# Nanobody variants against 5-carboxymethyl-2-hydroxymuconate isomerase

An aspartate on a helix marks this site on 5-carboxymethyl-2-hydroxymuconate isomerase from Roseobacteraceae, and the starting nanobody curls its CDR2 loop around it.

Target sequence: MPHIVIEHSKGLDQSHDLQALCDTLWQAFAEHRSVSAPDTVRVRTIAATASRIGVAPQTFAAATLLLLPGRDEDTRAELAQMTLDALQTALPDVGSLTVRLDDLNPPYLKRML

Starting nanobody: QVQLQESGGGLVQPGGSLRLSCAASGFTFSNYAMSWVRQAPGEGREWVSYISPGSYLKYYARSVKGRFTIARDNVKNTLYLLMDSLKSDDTAVYYCARMLGFRFGYDVLAHWGQGTQVTVSS

Structure prediction before any mutation:
């Protein structure tokens, strides 16, 4: 049940197609061999109201991948790299791009309509 | 100045193979997604294949999927297209292009080369 949360500098949504980024990430995860329920992939972006990155001010996008436990280290690295590639494609002029993983610890509850 | 120079085209018989190359300069190649686009005589441009900066996302037009392979070498700043099982319908000028975001269809790209001719005929 991957959640992909992308926090970013104020204003990136004005100059970049963040919906295309979300759609691309959704598709990439939905097709990945390690994702058993592709209709449960969730992607969103969140604009920061304020931020400071680096010694000189620069823009950022920071993705957090929230994954159920059980994937091996190589698979986790592949998903992180795939996400970084997508960020870099959508945001080639953004100064700081990062991806981190975290675990969705059970219990995990959902309701779909 | 962004420069992209395609090479490796030529005349080949149906069922043959070719390897196209695209040498990139004037920008940080490893930061950008790249595509191959082709244009047959008298036709519009057709998107062929896409590769992300780290090569973790690769996509192909349905007409070439399973026959063509996109690859890149970020050390040599070079994009490749390996074409197998070539058909007469693959006859076109092939261009490499620097992508301006996520699109698998075709947009006018500000940066592509002069192209390399591929001709498939018996």
């Amino acid at each position: 049940m991957p959640h992909i949360v992308i926090e970013h500098s104020k204003g990136l949504d004005q100059s970049h197609d963040l919906q295309a980024l979300c759609d691309t990430l959704w598709q990439a995860f939905a097709e990945h061999r390690s994702v058993s329920a592709p209709d449960t992939v969730r992607v969103r972006t969140i604009a920061a109201t304020a931020s400071r990155i680096g010694v000189a001010p620069q823009t950022f996008a920071a993705a957090t991948l929230l994954l159920l436990p059980g994937r091996d280290e190589d698979t986790r690295a592949e998903l992180a790299q795939m996400t970084l590639d997508a960020l870099q494609t959508a945001l080639p002029d953004v100064g700081s791009l990062t991806v981190r993983l975290d675990d969705l610890n059970p219990p995990y509850l959902k309701r779909m309509l | 100045q962004v420069q992209l120079q395609e090479s490796g085209g030529g005349l080949v018989q149906p069922g043959g193979s070719l390897r196209l190359s695209c040498a990139a300069s004037g920008f940080t190649f490893s930061n950008y997604a790249m595509s191959w686009v082709r244009q047959a005589p008298g036709e519009g441009r057709e998107w062929v294949s896409y590769i992300s900066p780290g090569s973790y996302l690769k996509y192909y037009a349905r007409s070439v999927k399973g026959r063509f392979t996109i690859a890149r070498d970020n050390v040599k700043n070079t994009l490749y297209l390996l074409m197998d099982s070539l058909k007469s319908d693959d006859t076109a000028v092939y261009y490499c292009a620097r992508m301006l975001g996520f699109r698998f269809g075709y947009d006018v790209l500000a940066h592509w080369g002069q192209g390399t001719q591929v001709t498939v005929s018996s």

Every structure and binding outcome here comes from computation, and none has been measured. Residues are numbered sequentially along each chain, without an antibody numbering scheme.

The aspartate is target D85, which makes hydrogen bonds with the binder's S52 and the backbone of G54, S55 and Y56. Farther along the helix, target T89 meets binder A33, Y50 and P53. From CDR3, binder F102 rests on target A20, L21, T24, A86, T89 and A90. Each mutant is built on the best design so far and compared with it, and all changes are in the binder.

## S52D and Y59H

With S52D and Y59H in CDR2, the mutant comes out far behind the start in the prediction. S52 hydrogen-bonds to target D85, while Y59 only grazes target A28. The mutant has no reliable placement, so its contacts are unknown. Repulsion between the new aspartate and D85 is a likely cause, though Y59H may contribute.

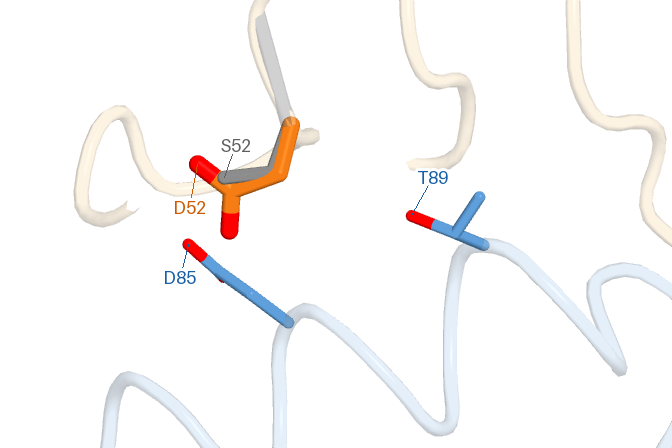
S52D is overlaid on the earlier pose near target D85 and T89, with the old side chain gray, the new one orange and target residues blue. These views use one predicted model apiece and draw its polar contacts as dashes; some don't hold up in repeat predictions, and the text doesn't count them.

## N31S and F102E

Pairing N31S in CDR1 with F102E in CDR3 puts the mutant far behind in the prediction. N31 hydrogen-bonds to target Q88, and F102 covers a largely nonpolar patch. No dependable complex emerges. Burying a charged glutamate on that patch would probably be costly, and the shorter serine may not reach Q88.

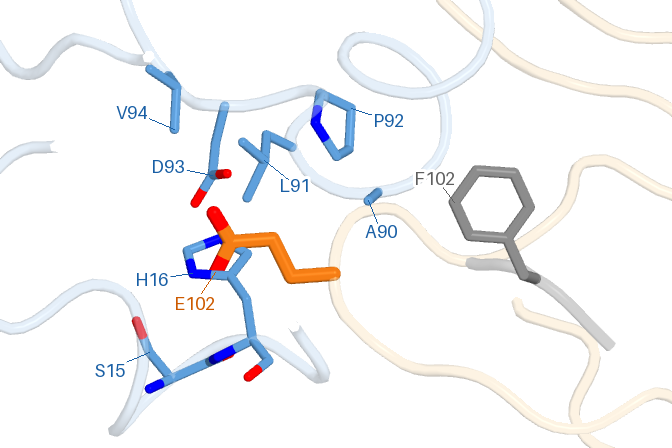
F102E is laid onto the earlier pose, with target S15, H16 and A90 through V94.

## N31S and F102R

The mutant carrying N31S and F102R comes out far behind in the prediction. The same bond to target Q88 and the same nonpolar patch are at stake, and the binder's position is uncertain. Neither charge seems to suit position 102, but both mutants share N31S, so the loss cannot be pinned on charge.

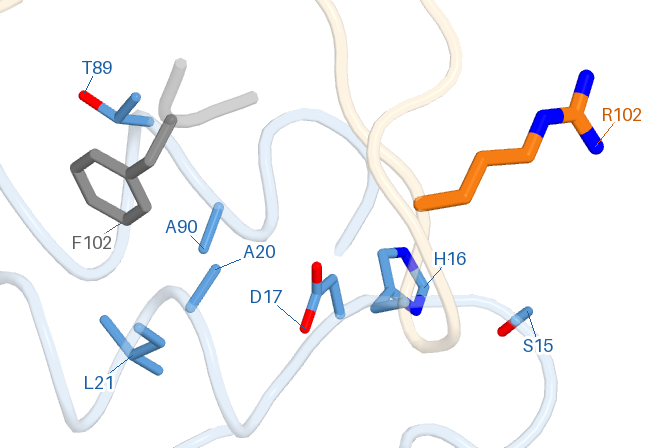
F102R is laid onto the earlier pose, among target residues including D17, A20, L21 and A90.

## S52T and G101L

S52T in CDR2 and G101L in CDR3 leave the mutant far behind in the prediction, and the start remains the best design so far. S52 sits against target D85, and G101 brushes target T89. Threonine keeps the hydroxyl but adds a methyl branch, while leucine adds bulk where there was no side chain. Either could crowd the helix, although there is no trustworthy structure to confirm it.

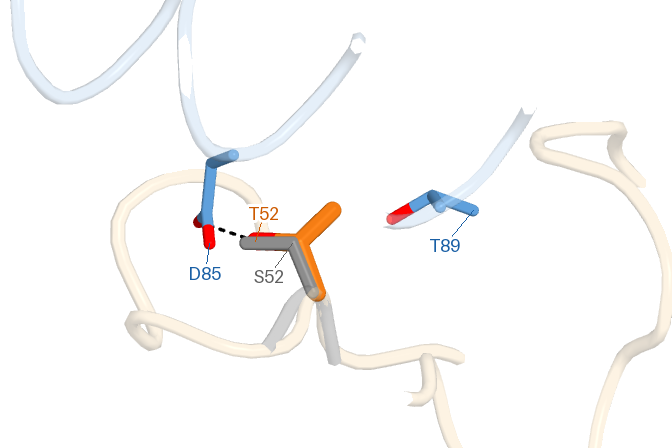
S52T is shown beside target D85 and T89.

## G54S and F104S

With G54S in CDR2 and F104S in CDR3, the mutant comes out ahead in the prediction and becomes the best design so far. S54 keeps the glycine's backbone hydrogen bond to target D85, adds side-chain bonds to target Q81 and D85, and rests against Q81. A short hydroxyl-bearing side chain appears well matched to these polar neighbors, one helical turn apart. Position 104 has no lasting contact before or after.

Elsewhere, binder S30 and N31 lose their bonds to target Q88, and binder S55 loses its backbone bond to D85. The contacts point to S54 as the source of the gain, but neither change is tested alone. Both carry forward.

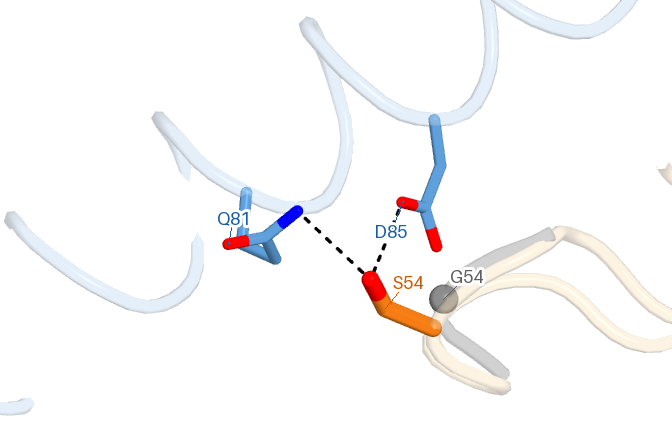
G54S is shown with target Q81 and D85.

## N31S and S104N

The prediction places the combination of N31S and S104N far behind the best design so far. N31 now only skims target Q88, and S104 has no regular partner. The mutant cannot be placed with confidence, and these sparse contacts do not explain why.

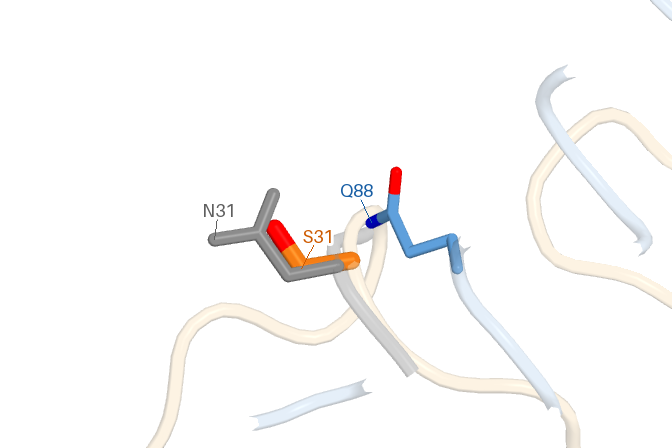
N31S is shown next to target Q88.

## G101D and F102H

Changing adjacent CDR3 residues, G101D and F102H, gives a mutant that comes out far behind in the prediction. G101 now makes a backbone-to-backbone hydrogen bond with target T89, and F102 lies on target L21, T24, A86, T89 and A90. The new contacts are unresolved. Aspartate may restrict a backbone shape that glycine allows, and histidine offers a smaller, more polar ring to the patch.

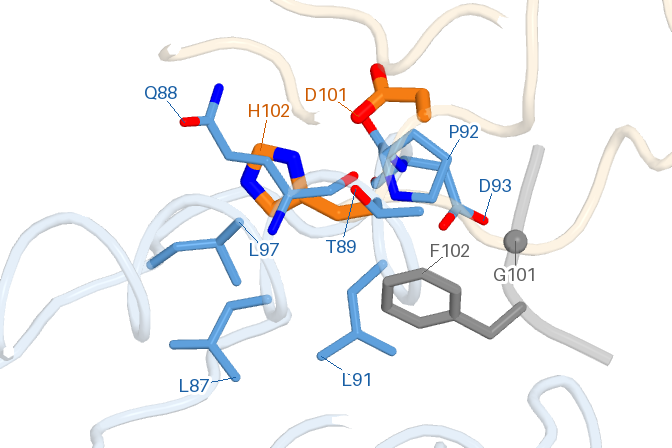
F102H and G101D are laid onto the earlier pose, near target residues including Q88, T89 and P92.

## S30L and S54H

S30L in CDR1 together with S54H in CDR2 comes out far behind in the prediction. S30 hardly reaches target Q88, whereas S54 bonds to target Q81 and D85. With no convincing pose to inspect, one plausible reading is that a histidine ring cannot fit where the serine hydroxyl does.

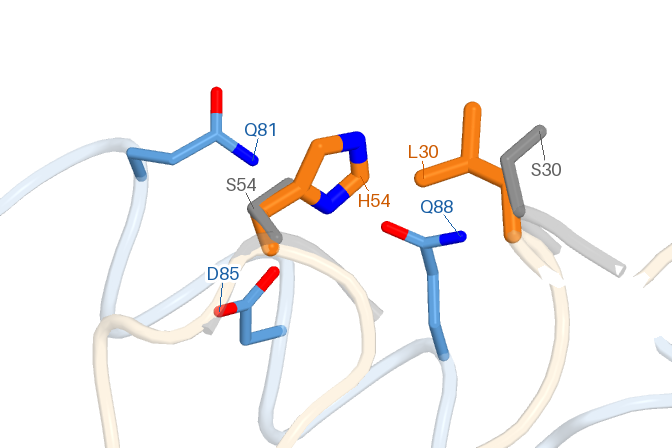
S54H and S30L are shown with target Q81, D85 and Q88.

## Y56H and G101A

The mutant with Y56H in CDR2 and G101A in CDR3 falls far behind in the prediction. Y56 lies across target E78, Q81 and M82, with its backbone bonded to D85, and G101 bonds to the backbone of target T89. The mutant finds no settled position. Histidine may cover the methionine less well, or even a methyl group at 101 may disturb the loop.

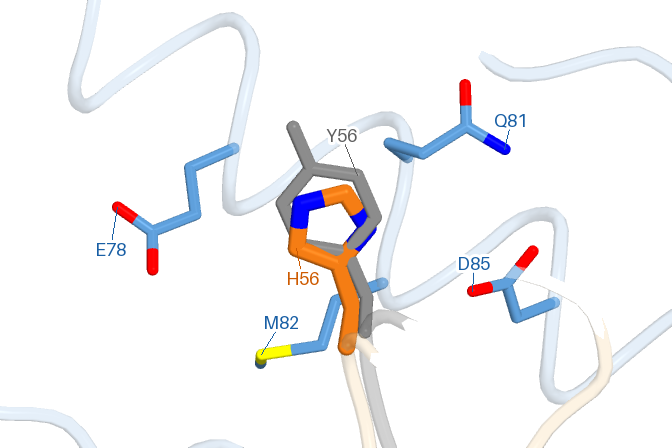
Y56H is shown against target E78, Q81, M82 and D85.

## S54G and Y56D

Combining S54G with Y56D sends the mutant far behind in the prediction. Glycine removes the hydroxyl that bonds to target Q81 and D85, and aspartate replaces the ring lying on target E78, Q81 and M82. The modelled complex is unreliable. Since the start docks with glycine at 54, suspicion falls mainly on placing a negative charge near the acidic E78 and D85.

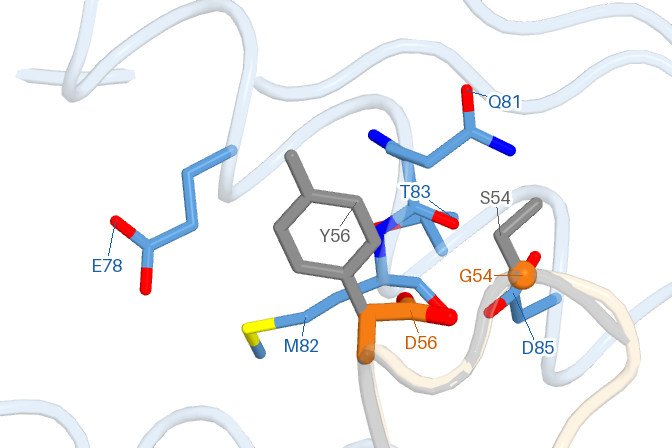
Y56D and S54G are laid onto the earlier pose, with target E78, Q81, M82, T83 and D85.

## Y50N and L100Y

With Y50N in CDR2 and L100Y in CDR3, the mutant comes out about level in the prediction, and neither change is kept. Y50 presses on target T89 and hydrogen-bonds to it, while the shorter N50 makes no consistent contact. L100 only brushes target T89, A90 and P92, whereas Y100 settles against P92, as aromatic rings often do with proline. A gain may offset a loss, or both changes may matter little.

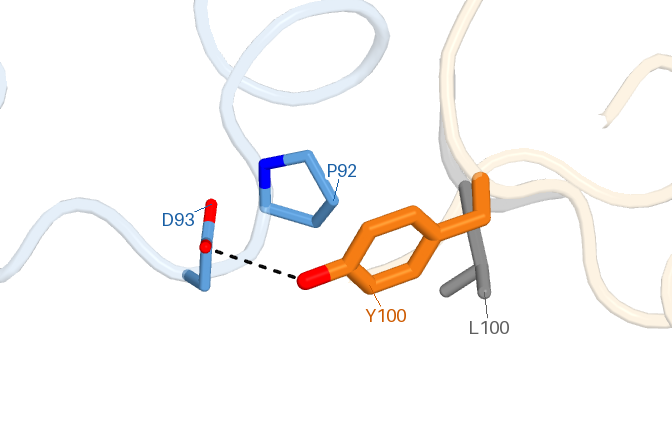
L100Y is shown beside target P92 and D93.

## L57I and F102Y

L57I in CDR2 and F102Y in CDR3 put the mutant far behind in the prediction. L57 rests on target M82 and A86, next to the patch under binder F102. Both changes are chemically modest, yet no clear binding arrangement remains. The fit may be too close for a relocated branch at 57, or for a hydroxyl at 102 that needs a polar partner.

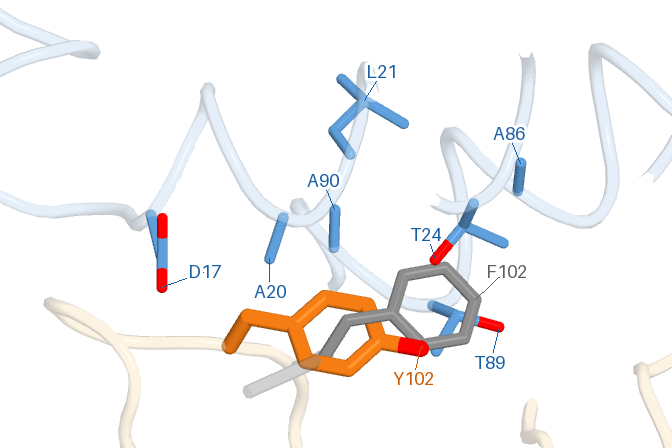
F102Y is shown among target D17, A20, L21, T24, A86, T89 and A90.

## Y56H and G101I

When Y56H is paired with G101I, the mutant comes out far behind in the prediction. The changes affect the ring over target E78, Q81 and M82 and the glycine bonded to target T89, and their new contacts cannot be read. Branched isoleucine could hinder that close backbone approach, but Y56H, shared with the G101A mutant, could account for both results.

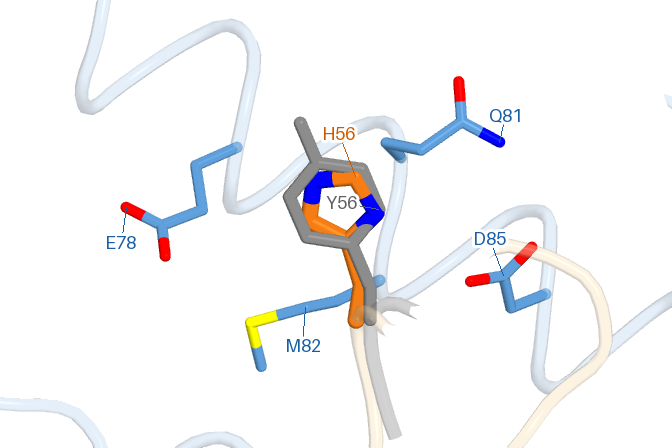
Y56H is drawn with target E78, Q81, M82 and D85.

## S52Y and Y59T

The CDR2 pair S52Y and Y59T lands far behind in the prediction. S52 bonds to target D85, and in the best design so far Y59 leans on target T24. The mutant's placement is doubtful. Tyrosine is probably too large for the serine's space, and threonine may be too short to reach T24.

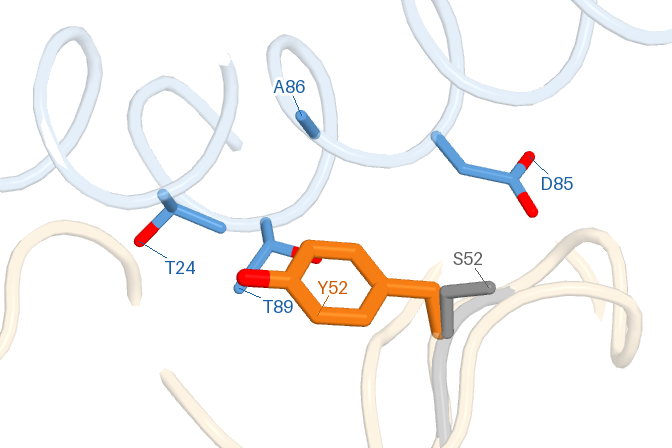
S52Y is laid onto the earlier pose, with target T24, D85, A86 and T89.

## S30Y and S54D

With S30Y and S54D, the mutant comes out far behind in the prediction. S30 has only a glancing contact with target Q88, while S54 bonds to target Q81 and D85. No credible pose results. A charged aspartate cannot donate a hydrogen bond as serine does and would probably repel D85, although an effect of S30Y cannot be excluded.

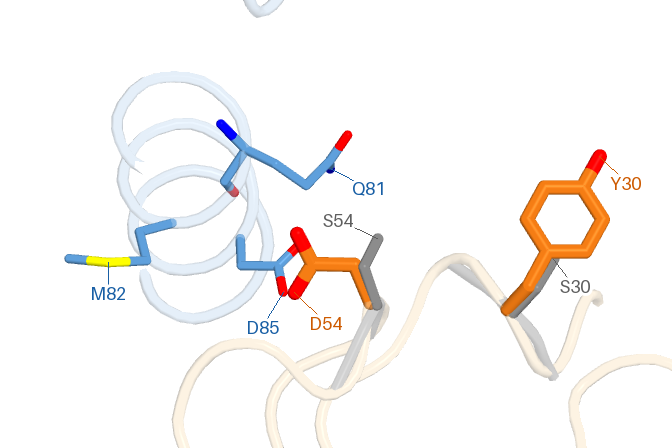
S54D and S30Y are laid onto the earlier pose, with target Q81, M82 and D85.

## L100N and S104K

The CDR3 pair L100N and S104K comes out far ahead in the prediction, and this mutant becomes the best design so far. Where S104 has no stable contact, K104 lies along target Q14, S15, H16 and D17. It hydrogen-bonds to the backbone of target D13, and its own backbone pairs with that of S15. N100 keeps only a light touch on target P92, giving up the leucine's faint contacts with T89 and A90.

The neighbors adjust too. Binder R103 now meets target H16. Binder F102 gains backbone-to-backbone bonds with target D17 and A90 while leaving T24 and A86, and binder G101 loses its bond to target T89. Lysine's long chain and terminal amine plausibly let CDR3 engage a further stretch of the target, though N100 may help shape the loop.

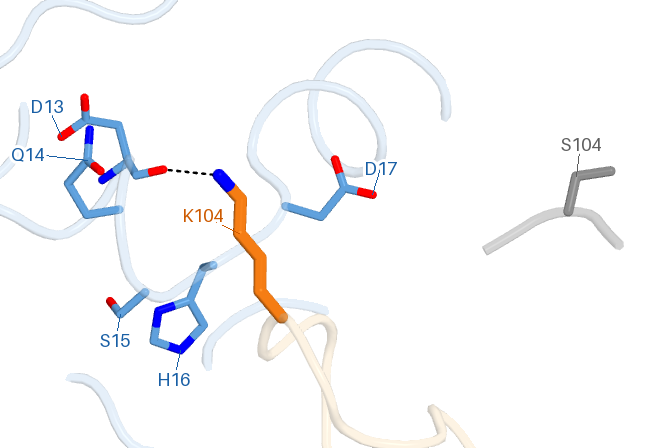
S104K is shown with target D13 through D17, with the old binder laid onto the new pose.

## Y56L and D107P

Y56L in CDR2 and D107P in CDR3 bring the mutant out ahead in the prediction, making it the best design so far. L56 covers target E78, Q81 and M82 as the tyrosine does, though without the backbone bond to D85. This suggests that a nonpolar side chain is enough there and a ring is unnecessary.

Position 107 has no sustained target contact in either form, yet CDR3 shifts. G101 regains its backbone bond with target T89, and the K104 backbone bonds to target D17. F102 trades its backbone bond with D17 for packing against it and leaves target L21. In CDR2, Y50 loses its hydrogen bond to T89. Proline may stiffen CDR3 in a useful shape, but its effect cannot be separated from the leucine's.

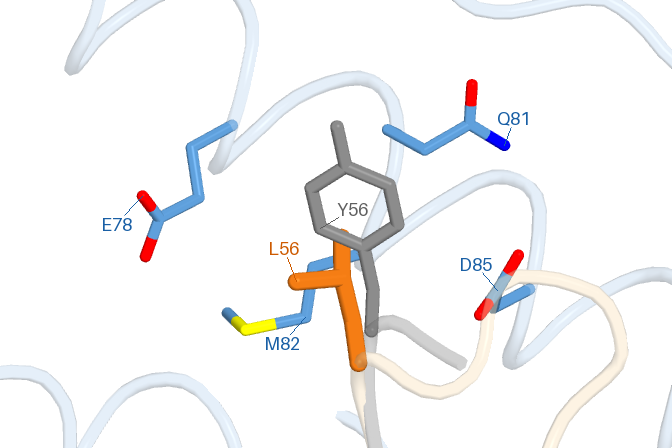
Y56L is shown against target E78, Q81, M82 and D85.

## A33P and S54R

A33P in CDR1 with S54R in CDR2 comes out far behind in the prediction. A33 sits against target T89, while S54 touches target Q81 and bonds to D85. The mutant has no well-defined pose. Arginine complements the charge of D85 but may be too long for so close an approach, and proline could distort the backbone at 33.

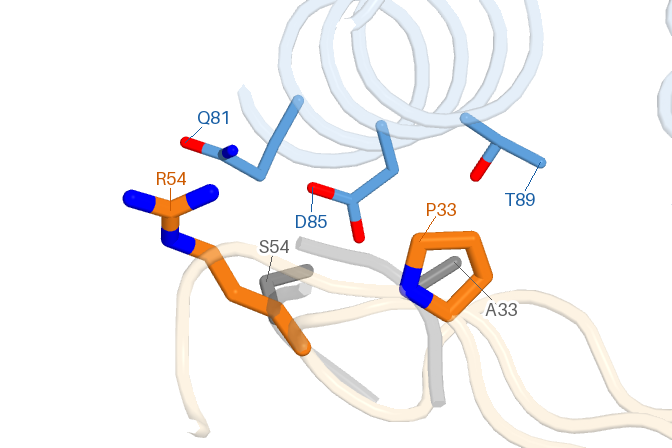
S54R and A33P are shown with target Q81, D85 and T89.

## S54F and N100T

The mutant bearing S54F and N100T comes out far behind in the prediction. Phenylalanine removes the hydroxyl that bonds to target D85 and adds a large ring beside target Q81, while N100 has only a slight contact with target P92 to lose. The new interface is too uncertain to read. Crowding at 54 seems the likelier cause, though threonine could also alter CDR3.

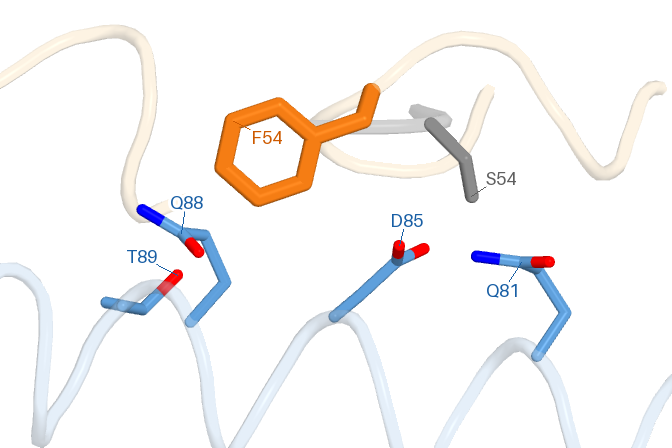
S54F is shown with target Q81, D85, Q88 and T89.

## G54S, Y56L, L100N, F104K and D107P together

The best design overall differs from the start by G54S, Y56L, L100N, F104K and D107P. It comes out far ahead of the start in the prediction, and its interface is modelled with confidence.

Final nanobody: QVQLQESGGGLVQPGGSLRLSCAASGFTFSNYAMSWVRQAPGEGREWVSYISPSSLLKYYARSVKGRFTIARDNVKNTLYLLMDSLKSDDTAVYYCARMNGFRKGYPVLAHWGQGTQVTVSS

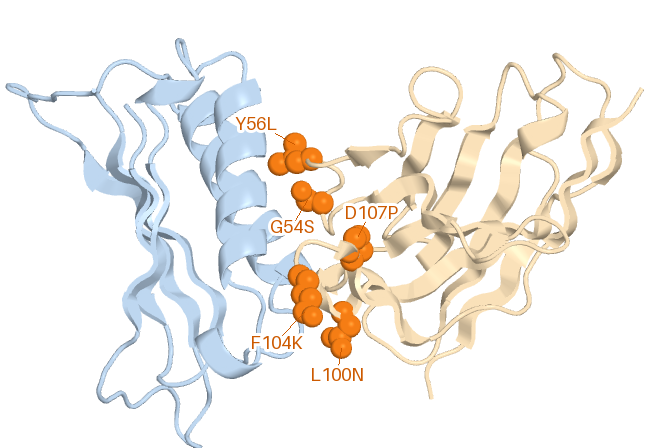
The whole final complex is shown with the target pale blue, the binder pale orange and the side chains that differ from the start as orange spheres.

## What this target wants from a binder

The predictions favor small hydrogen-bond donors around target D85, with serine at binder positions 52 and 54. Beside them, they favor nonpolar side chains: binder L56 over target E78, Q81 and M82, and binder L57 over M82 and A86. Target T89 is surrounded by binder A33, Y50 and M99, although the hydrogen bond from Y50 appears dispensable. At the edge, the backbone of binder N31 bonds to target Q88, and binder Y32 rests on target P92.

In CDR3, the favored arrangement has glycine at 101 against the backbone of target T89, and phenylalanine at 102 spanning target D17, A20, T89 and A90. Lysine at 104, together with asparagine at 100, gives the largest predicted gain. In the final design, which also has proline at 107, the backbones of binder K104 and G105 bond to target D17.

The predictions disfavor mutants with acidic or bulkier side chains at 52 or 54, histidine or aspartate at 56, a side chain at 101, or a charged or more polar residue at 102. Every mutant with serine at 31 also falls far behind. Because the changes always come in pairs, these preferences are inferred from patterns across mutants, and none is established for a single position alone.